The starting design is an antibody Fv that sits against the strands and loops of a DUF5776 domain-containing protein from Enterococcus faecalis, with the light chain making most of the contact. All structures and binding outcomes here are computed, not measured.

Target sequence: MQGIEYSSNGYPRLVTPQGYLTARKDIVLAAISNIDKYYTANPGRVVVMKDETFYNNADFTSKGAAVKKNTLVEVQGIEYSSNGYPRLVTRKGYLTARKDIVSAAISNIDNYYTENPVKIVMLVNDRYYTDLEFKTPGSPVKKGTTIRVQGIEYSKNGYPRLKTSQGYITSNKRYVQKVN

Starting design: VH: EVKLHQSGAELVNPGASVKISCKAPGYSDTYEPYEWVKQRPGHGLEWIGEIRPSTGKANYNEKFKDKATFTADTSSNTAYMQLSSLTSDDSAVYYCAKFHDYYWGQGTTVTVSS VL: DIELTQSPSSMYASLGERVTITCKASQDIENKLNWFQQKPGKSPKTLIYHFDFLNDGVPSRFSGSGSGQDYSLIISSLEFEDMGIYYCLQRFQVPFTFGGGTKLELK

Predicted structure:
């Protein structure tokens, strides 16, 4: 055995002087036809974009705890189901790797509030937005304004946003600060 | 209005150190960081780093972490950048600034002679 | 590091023309983009902050727009005093980075 290579679809294969051979059944699986719709490399942390469940196994035959939309989950790795679907491995079990159900969080997410700060003060002049993608500007908000935060919701690209009665504002700790 | 006033031009020998000051008015917000920027003739702008005067916390661009040291004195509303072990590559105009919505300083020209 | 790509690198325009300068970020920067102008031998002057807020004392012919990765500085009717070099700056995450500049010259 000279090593392991991965097929174009991400499956491991054993390399020998005579060619490729199967190490084990669970290593050599046919790629699913829509694998590009799944995370196949560890995204680090994901946001659950739709209400989901953790499972106790990679085949999703044993349900675990529920997980609500807008939950941030740390991913420890990726394992595959017996029929070739990638699964996110988490401390609470297995989670779907579908990109329309979970979304990778931004790489610098520790610079953001990810738990509702309840009340913040604006550190800069900024504005509310009517959407999570920050495409539709709303009312301006001045530096020094305190704002009650109703919760945290995430953009499609994994940016946390503070939900308020007047719209969404940045969750970035450079621009807002939790107050008591 | 906030206006930033920097110390004057410096002509220094290789290997020496220089300390540039940046003074803000007494009513300036001490929470907003002072930003430090390098501009060489015919080159782009490079962010050196920042210091938040209220906490003394500094963030350095990794490229400059062994070159620049920031301090701030809130009682005088003055921030400082010290450049050490100067070489000809350090010859530049250095600016302090506040990026949120305030002014740039007038710049300090540092010339490292042979 | 977040790269900012300004376009064009230089341009000529006539007085009264509408001028648009673009800045593209290598990732979403949450609208944390500033525009500033620098004239020869002078310090930079902040024109626009947080993508579209006009800085105090800046003529209303200047405006900003954009979102995500794509931002524009707009001069609605060019004046002679608007000649100079324009830069974008992202202040979304350290290290903060600058665009390469756009030199604006009279046609």
């Amino acid at each position: 055995m000279q090593g392991i290579e991965y097929s174009s679809n991400g499956y491991p294969r054993l390399v020998t002087p005579q060619g490729y051979l199967t190490a084990r059944k669970d290593i050599v699986l046919a790629a699913i036809s829509n694998i590009d719709k799944y995370y196949t490399a560890n995204p680090g942390r994901v946001v659950v974009m739709k209400d989901e469940t953790f499972y106790n196994n990679a085949d999703f035959t044993s349900k675990g705890a529920a997980v609500k939309k807008n939950t941030l989950v740390e991913v420890q790795g990726i394992e595959y189901s017996s029929n070739g679907y990638p699964r996110l491995v988490t401390r609470k079990g297995y989670l779907t790797a579908r990109k329309d159900i979970v979304s990778a969080a931004i790489s610098n997410i520790d610079n953001y509030y990810t738990e509702n700060p309840v009340k913040i003060v604006m550190l800069v002049n900024d504005r509310y937005y009517t959407d999570l993608e920050f495409k539709t500007p709303g009312s301006p908000v001045k530096k020094g304004t305190t704002i009650r935060v109703q919760g945290i919701e995430y953009s499609k690209n994994g940016y946390p946003r503070l939900k308020t009665s007047q719209g969404y504002i940045t969750s970035n700790k450079r621009y807002v600060q939790k107050v008591n | 209005e906030v206006k930033l006033h920097q110390s004057g031009a410096e002509l220094v020998n290789p290997g020496a150190s220089v300390k540039i000051s940046c003074k803000a008015p007494g009513y300036s917000d001490t929470y907003e960081p002072y930003e430090w920027v390098k501009q060489r003739p015919g080159h782009g702008l490079e962010w050196i780093g920042e210091i938040r005067p209220s906490t003394g916390k500094a963030n350095y661009n990794e490229k400059f972490k062994d070159k620049a040291t920031f301090t701030a004195d809130t009682s005088s509303n003055t921030a400082y950048m010290q450049l050490s072990s100067l070489t000809s590559d350090d010859s530049a105009v250095y600016y302090c600034a506040k990026f949120h919505d305030y002014y740039w300083g007038q710049g300090t020209t540092v010339t490292v002679s042979s | 590091d977040i790269e900012l790509t300004q376009s064009p690198s230089s341009m000529y325009a006539s007085l009264g023309e509408r001028v648009t300068i673009t800045c593209k970020a290598s990732q979403d920067i949450e609208n944390k983009l500033n525009w500033f102008q620098q004239k020869p031998g002078k310090s930079p002057k902040t024109l626009i902050y947080h993508f579209d807020f006009l800085n105090d004392g800046v003529p209303s012919r200047f405006s900003g727009s954009g979102s995500g990765q794509d931002y524009s500085l707009i001069i609605s009717s060019l004046e002679f005093e608007d000649m100079g070099i324009y830069y974008c700056l992202q202040r979304f995450q350290v290290p903060f980075t600058f665009g390469g500049g756009t030199k604006l010259e009279l046609k």

Numbering runs sequentially along each chain, without an antibody scheme, and binder residues are marked heavy or light. Light Glu30, Lys32 and Asp52 form salt bridges with target Arg161, Asp126 and Arg127 respectively, while light Phe53, Phe92 and Phe96 supply aromatic packing. Heavy Asp29 pairs with target Lys143, and heavy Glu50 with target Arg174. A script chooses the mutations, and each trial applies them to the baseline, the best design so far.

Trial 1 changes heavy Tyr102 to Leu and light Phe96 to Leu. The tyrosine has no stable contact, and the phenylalanine rests on target Arg174. The pair makes for an essentially unchanged binder in the prediction and is not kept. Light Leu96 only grazes the arginine, but new contacts may compensate, including a salt bridge from heavy Glu35 to that same residue.

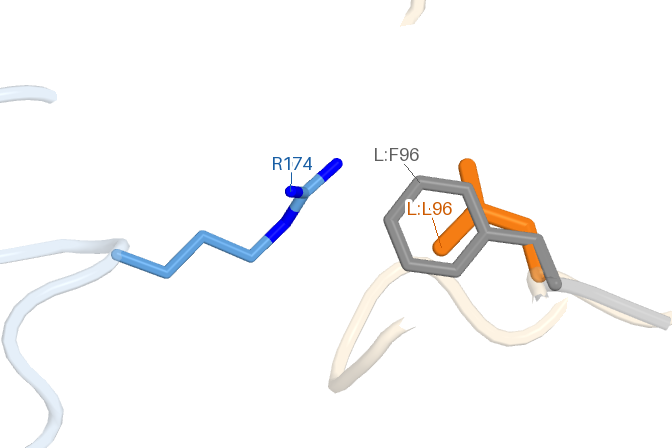
Light Phe96 to Leu beside target Arg174, with the old side chain gray, the new one orange and the target blue. Dashes in these pictures mark polar contacts in a single prediction; the discussion ignores those that don't recur across predictions.

Trial 2 changes heavy His100 to Leu and light His50 to Leu. The first histidine lies against target Val124, and the second touches and hydrogen-bonds to target Asp126. The mutations compromise predicted affinity and are dropped. The complex cannot be modelled reliably, though leucine would plausibly leave the aspartate short of a polar partner.

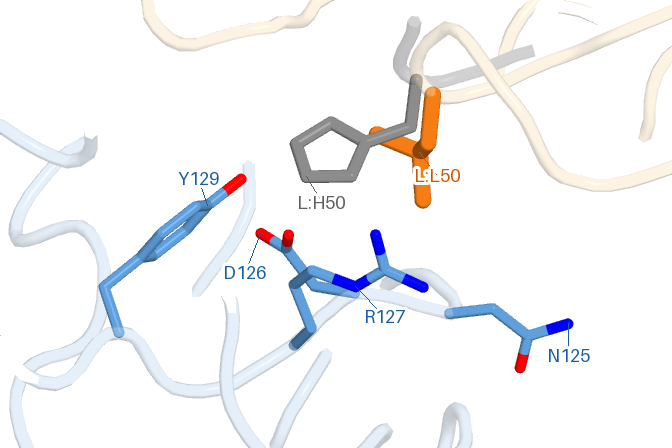
Light His50 to Leu near target Asn125, Asp126, Arg127 and Tyr129.

Trial 3 changes light Glu30 to Phe and light Phe92 to Tyr. Both original residues contact target Tyr112 and Tyr159, and the glutamate also pairs with target Arg161 and hydrogen-bonds to Tyr112 and Thr170. Incorporating both is expected to reduce affinity, so the baseline stands. No dependable pose emerges, but losing the carboxylate is a likely cost, since phenylalanine can make none of its polar bonds.

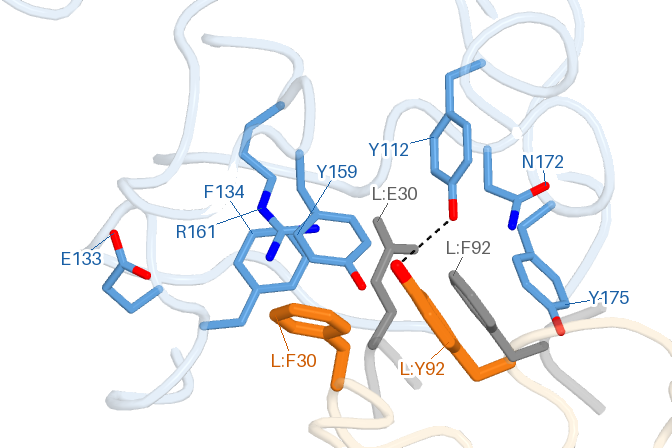
Light Glu30 to Phe and Phe92 to Tyr near target Tyr112, Tyr159 and Arg161.

Trial 4 changes light Asp28 to Leu and light Phe53 to Val. The aspartate meets target Tyr159 through packing and a backbone hydrogen bond, while the ring covers target Asn125, Asp126, Arg127 and Pro140. The computed outcome against the baseline is a loss, and neither is kept. The new contacts are uncertain, but valine may be too small to cover that patch.

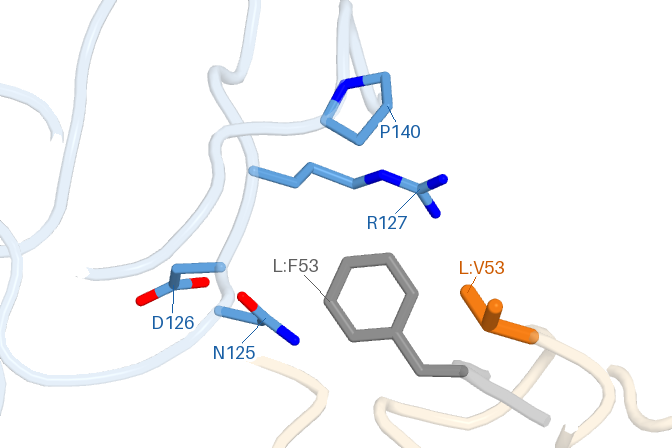
Light Phe53 to Val beside target Asn125, Asp126, Arg127 and Pro140.

Trial 5 changes heavy Asn59 to Gly and heavy Tyr102 to His. The asparagine just brushes target Arg174, and the tyrosine has no lasting contact. Predicted binding is about the same, and the baseline stays. Neither replacement engages the target steadily, which suggests that these positions contribute little.

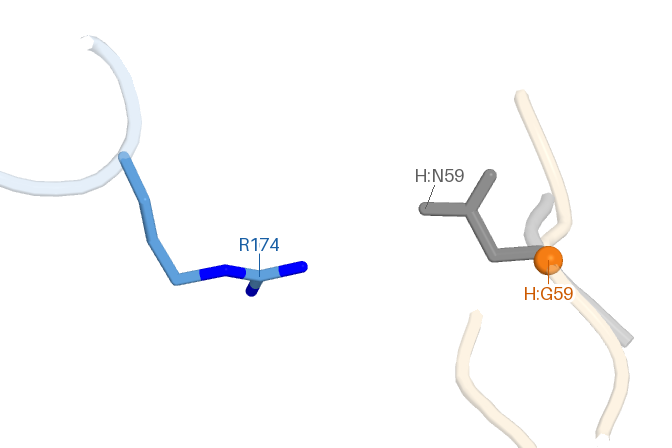
Heavy Asn59 to Gly near target Arg174.

Trial 6 changes light Asp28 to Asn, next to target Tyr159, and light Phe53 to Tyr, over target Asn125 to Arg127 and Pro140. The mutations weaken modelled affinity and are discarded. With no trustworthy pose, the cause is unclear: either the lost charge or the added hydroxyl could matter.

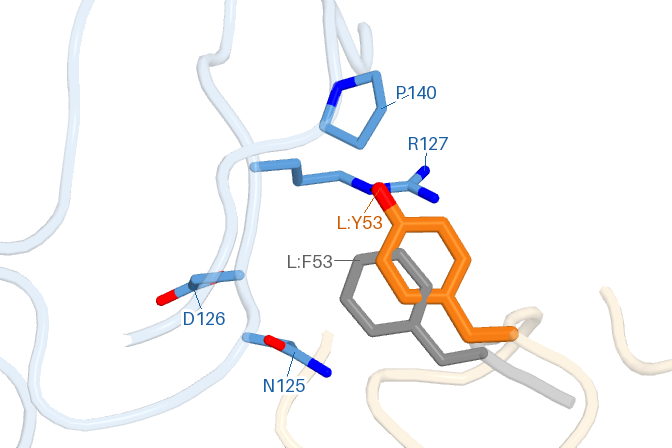
Light Phe53 to Tyr beside target Asn125, Asp126, Arg127 and Pro140.

Trial 7 changes light Phe53 to Trp and light Phe96 to Tyr, enlarging the side chains that meet the target's Arg127 patch and Arg174 respectively. Incorporating them is predicted to reduce affinity, and both are dropped. The Fv cannot be placed with confidence, so poor tolerance of extra bulk is only a possibility.

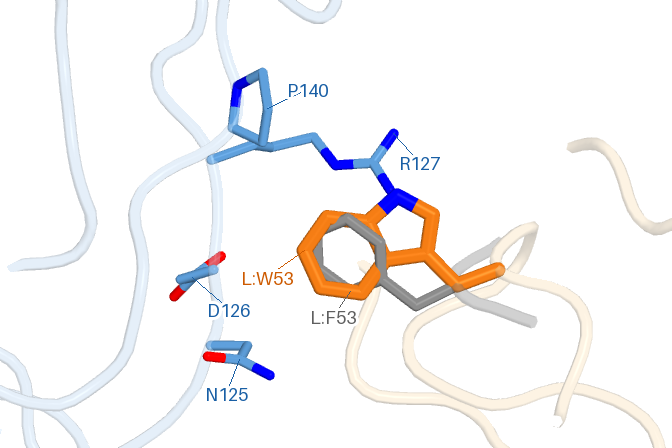
Light Phe53 to Trp beside target Asn125, Asp126, Arg127 and Pro140.

Trial 8 changes light Phe51 to Tyr and light Phe96 to Tyr. The first ring skims target Arg127, Tyr129 and Pro137, and the second lies on target Arg174. The predicted result is a loss, leaving the baseline in place. The binding geometry is unresolved. Light Tyr96 is shared with trial 7, which casts suspicion on its hydroxyl without isolating it.

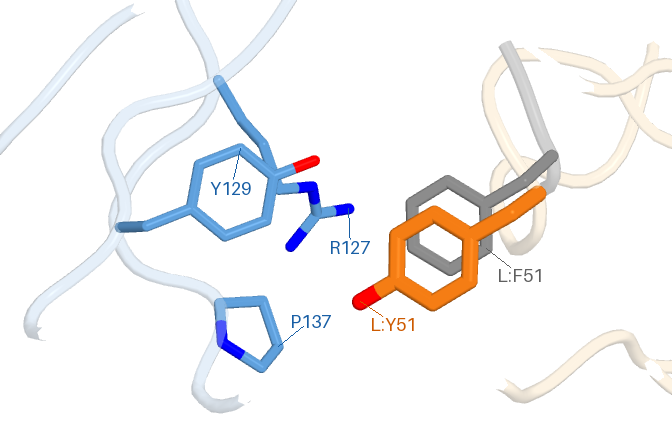
Light Phe51 to Tyr near target Arg127, Tyr129 and Pro137.

Trial 9 changes light Lys32 to Ile and light Val94 to Gln. The lysine pairs with target Asp126 and lies along Tyr175, while the valine hardly reaches target Arg174. These make for a worse binder in the prediction and are not kept. No reliable structure results, but isoleucine cannot replace the salt bridge, a likely cost.

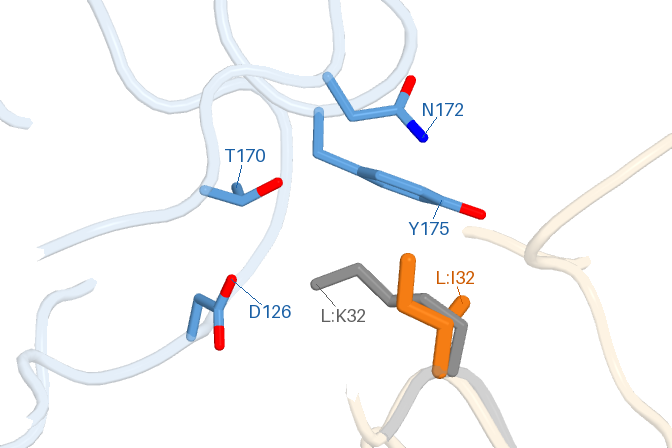
Light Lys32 to Ile near target Asp126, Thr170, Asn172 and Tyr175.

Trial 10 changes light Asn31 to Ile and light Phe92 to Pro. The asparagine hydrogen-bonds to target Tyr129, and the ring sits against target Tyr112 and Tyr159. The mutations compromise computed affinity and are dropped. The pose is uncertain. Removing a polar group and an aromatic surface could both hurt, and proline may also distort the loop.

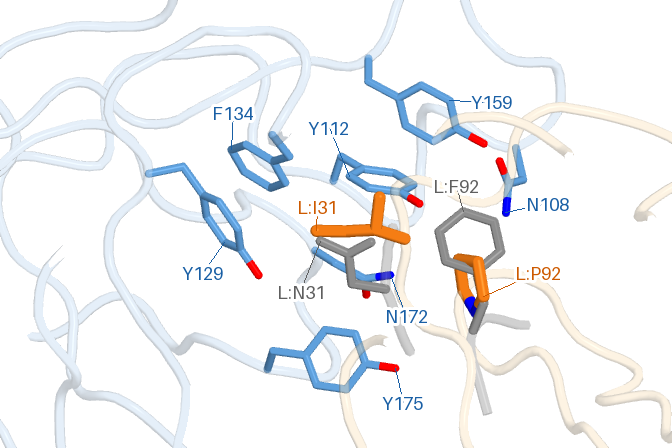
Light Asn31 to Ile and Phe92 to Pro near target Tyr112, Tyr129 and Tyr159.

Trial 11 changes heavy Pro33 to Tyr and light Arg91 to Gly. The proline only grazes target Arg174, and the arginine makes a backbone hydrogen bond to target Tyr175. Incorporating both is predicted to boost affinity greatly, and this becomes the baseline. Heavy Tyr33 now packs against target Arg174, light Gly91 keeps the backbone bond, and heavy Arg52 no longer holds its like charge near the target arginine. An aromatic face suits arginine's flat, charged group, and reduced repulsion may help too, but neither mutation can be credited alone.

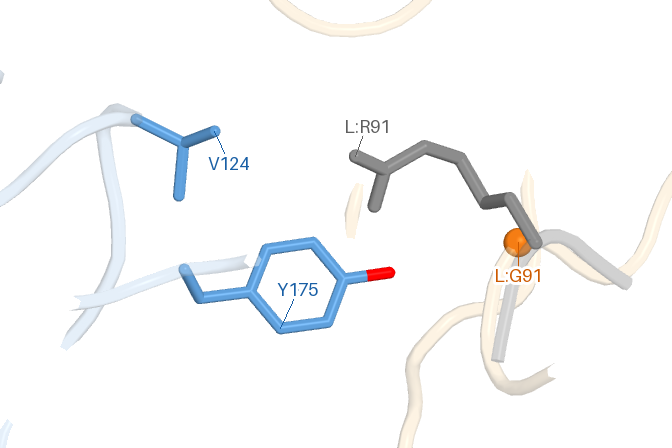
Light Arg91 to Gly near target Val124 and Tyr175.

Trial 12 changes heavy Asp29 to Tyr and light Phe92 to Tyr. The aspartate pairs with target Lys143, and the phenylalanine rests on target Tyr159. The computed outcome is a wash, so the baseline stays. Heavy Tyr29 has no stable contact, while light Tyr92 keeps its packing and adds hydrogen bonds to target Asn108 and Tyr112, perhaps offsetting the lost bridge. This tolerance also hints that replacing light Glu30 is the problem in trial 3.

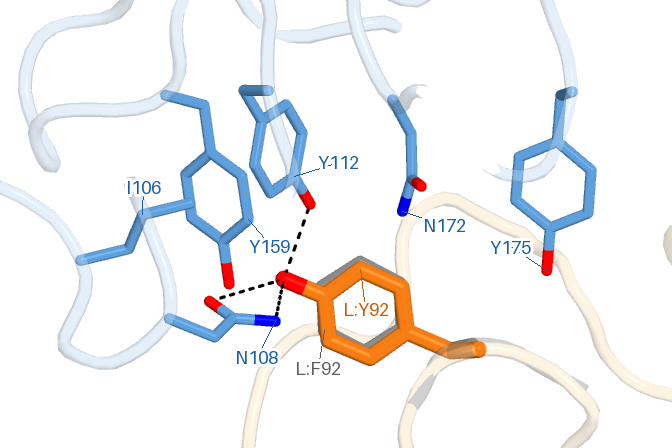
Light Phe92 to Tyr near target Asn108, Tyr112 and Tyr159.

Trial 13 changes light Lys32 to Arg and light Gly91 to Asn. The lysine bridges to target Asp126 and touches target Tyr175, to which the glycine makes a backbone hydrogen bond. The pair makes for a better predicted binder and is carried forward. Those contacts all persist, while light His50 shifts to hydrogen-bond with target Asp126 and Tyr129. Arginine's broader charged group or this local rearrangement may account for the gain.

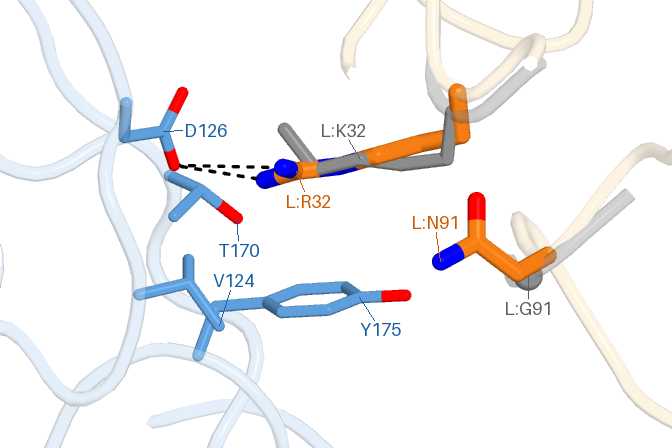
Light Lys32 to Arg and Gly91 to Asn near target Val124, Asp126 and Tyr175.

Trial 14 changes heavy Ser28 to Ala and heavy Tyr31 to Arg. The serine has no regular partner on the target, and the tyrosine lies on target Leu123. The mutations boost modelled affinity and join the baseline. Heavy Ala28 stays out of contact, but heavy Arg31 reaches target Gln177 as well as Leu123, so its length may help. Heavy Glu32 also takes over the target Lys143 bridge from heavy Asp29, and heavy Arg52 hydrogen-bonds to the backbone of target Lys173.

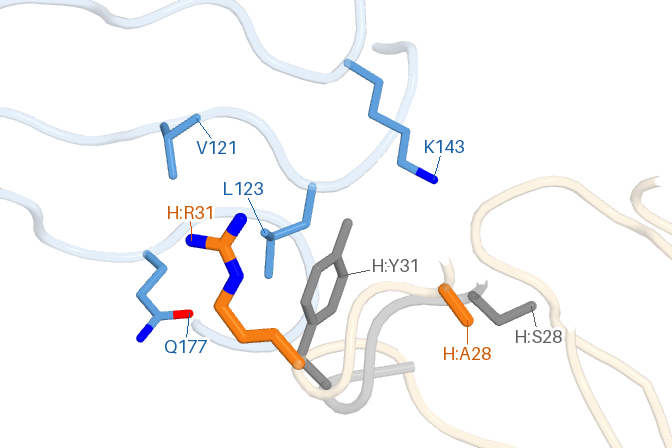
Heavy Ser28 to Ala and Tyr31 to Arg near target Leu123, Lys143 and Gln177.

Trial 15 changes heavy Asp101 to Glu and light Phe92 to Leu. The aspartate has marginal contact with target Lys143, and the ring lies on target Tyr159. Incorporating them is expected to reduce affinity sharply, and neither is kept. Heavy Glu101 gains a salt bridge to that lysine and light Leu92 still meets the tyrosine, so the direct contacts do not explain the drop. The missing ring may matter, as may lost heavy-chain contacts with target Gln177, Lys173 and Leu123.

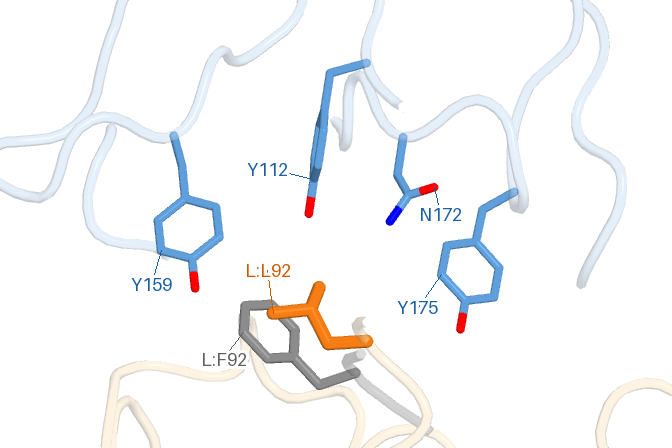
Light Phe92 to Leu near target Tyr112, Tyr159, Asn172 and Tyr175.

Trial 16 changes heavy Glu32 to Leu and light Asn31 to His. The glutamate pairs with target Lys143, and the asparagine hydrogen-bonds to target Tyr129. The predicted outcome against the baseline is a gain, and both are kept. Heavy Leu32 settles against target Leu123, while heavy Asp29 resumes the lysine bridge. Light His31 retains the hydrogen bond and adds packing on target Tyr129 and Pro137. The likely benefit is more buried surface with both polar partners still satisfied.

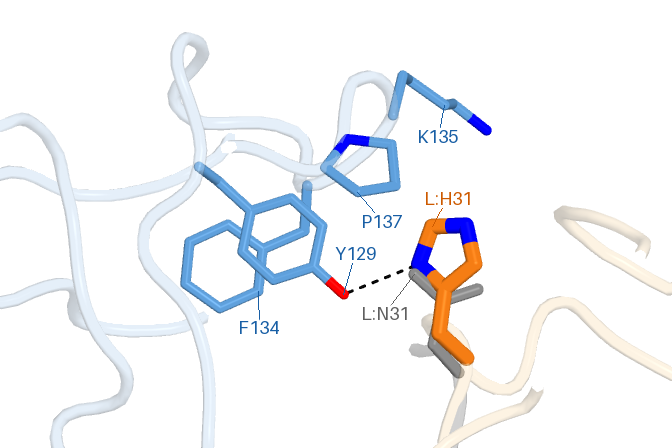
Light Asn31 to His near target Tyr129, Phe134, Lys135 and Pro137.

Trial 17 changes heavy Glu50 to Gln and light Phe53 to Ile. The glutamate pairs with target Arg174, and the ring covers target Asp126, Arg127 and Pro140. These make for a far worse binder in the prediction and are discarded. Heavy Gln50 scarcely reaches the arginine, and light Ile53 keeps only target Arg127. Lost charge pairing and reduced coverage probably both contribute.

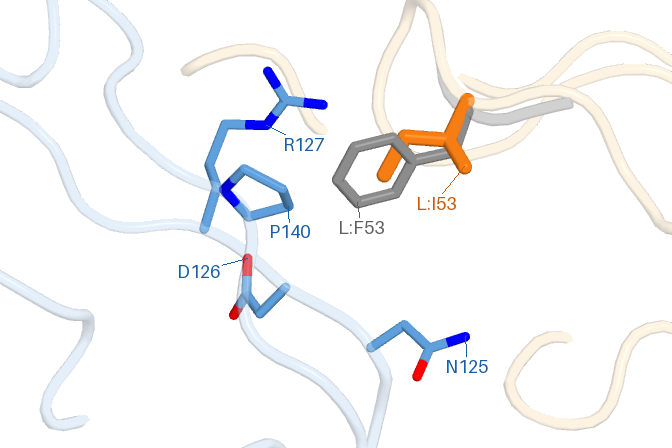
Light Phe53 to Ile beside target Asn125, Asp126, Arg127 and Pro140.

The best design is the one from trial 16, with a confidently modelled interface and far better predicted binding than the start. It carries heavy Ser28 to Ala, Tyr31 to Arg, Glu32 to Leu and Pro33 to Tyr, plus light Asn31 to His, Lys32 to Arg and Arg91 to Asn.

Final design: VH: EVKLHQSGAELVNPGASVKISCKAPGYADTRLYYEWVKQRPGHGLEWIGEIRPSTGKANYNEKFKDKATFTADTSSNTAYMQLSSLTSDDSAVYYCAKFHDYYWGQGTTVTVSS VL: DIELTQSPSSMYASLGERVTITCKASQDIEHRLNWFQQKPGKSPKTLIYHFDFLNDGVPSRFSGSGSGQDYSLIISSLEFEDMGIYYCLQNFQVPFTFGGGTKLELK

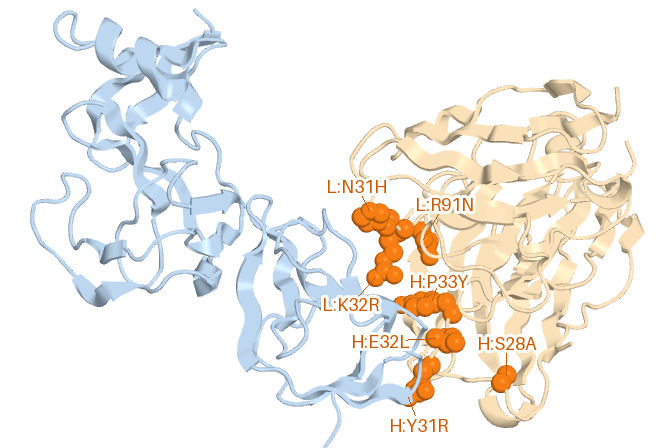
The whole final complex, with the target pale blue, the binder pale orange and side chains that differ from the start as orange spheres.

For this target, the predictions favor complementary charges surrounded by close packing. At target Arg174, that means acids at heavy 35 and 50, Tyr at heavy 33 and Phe at light 96. Acids also suit heavy 29 and 101 opposite target Lys143, and light 28, 30 and 52 opposite target Lys135, Arg161 and Arg127 respectively. Light 32 favors a positive side chain, Arg in the best design, for target Asp126 and Tyr175.

The favored packing comes from Phe at light 53, an aromatic ring at light 92 against target Tyr159, a hydrogen-bonding ring at light 31 against target Tyr129, and heavy Arg31 and Leu32 over target Leu123. Light 91 bonds through the backbone and appears not to need a large side chain.

Because the mutations come in pairs, individual preferences remain inferences. With that limit, the predictions argue against neutralizing salt-bridge partners, putting hydrophobic residues at light 30, 31, 32 or 50, replacing light Phe53, removing the ring at light 92, or adding a hydroxyl at light 96.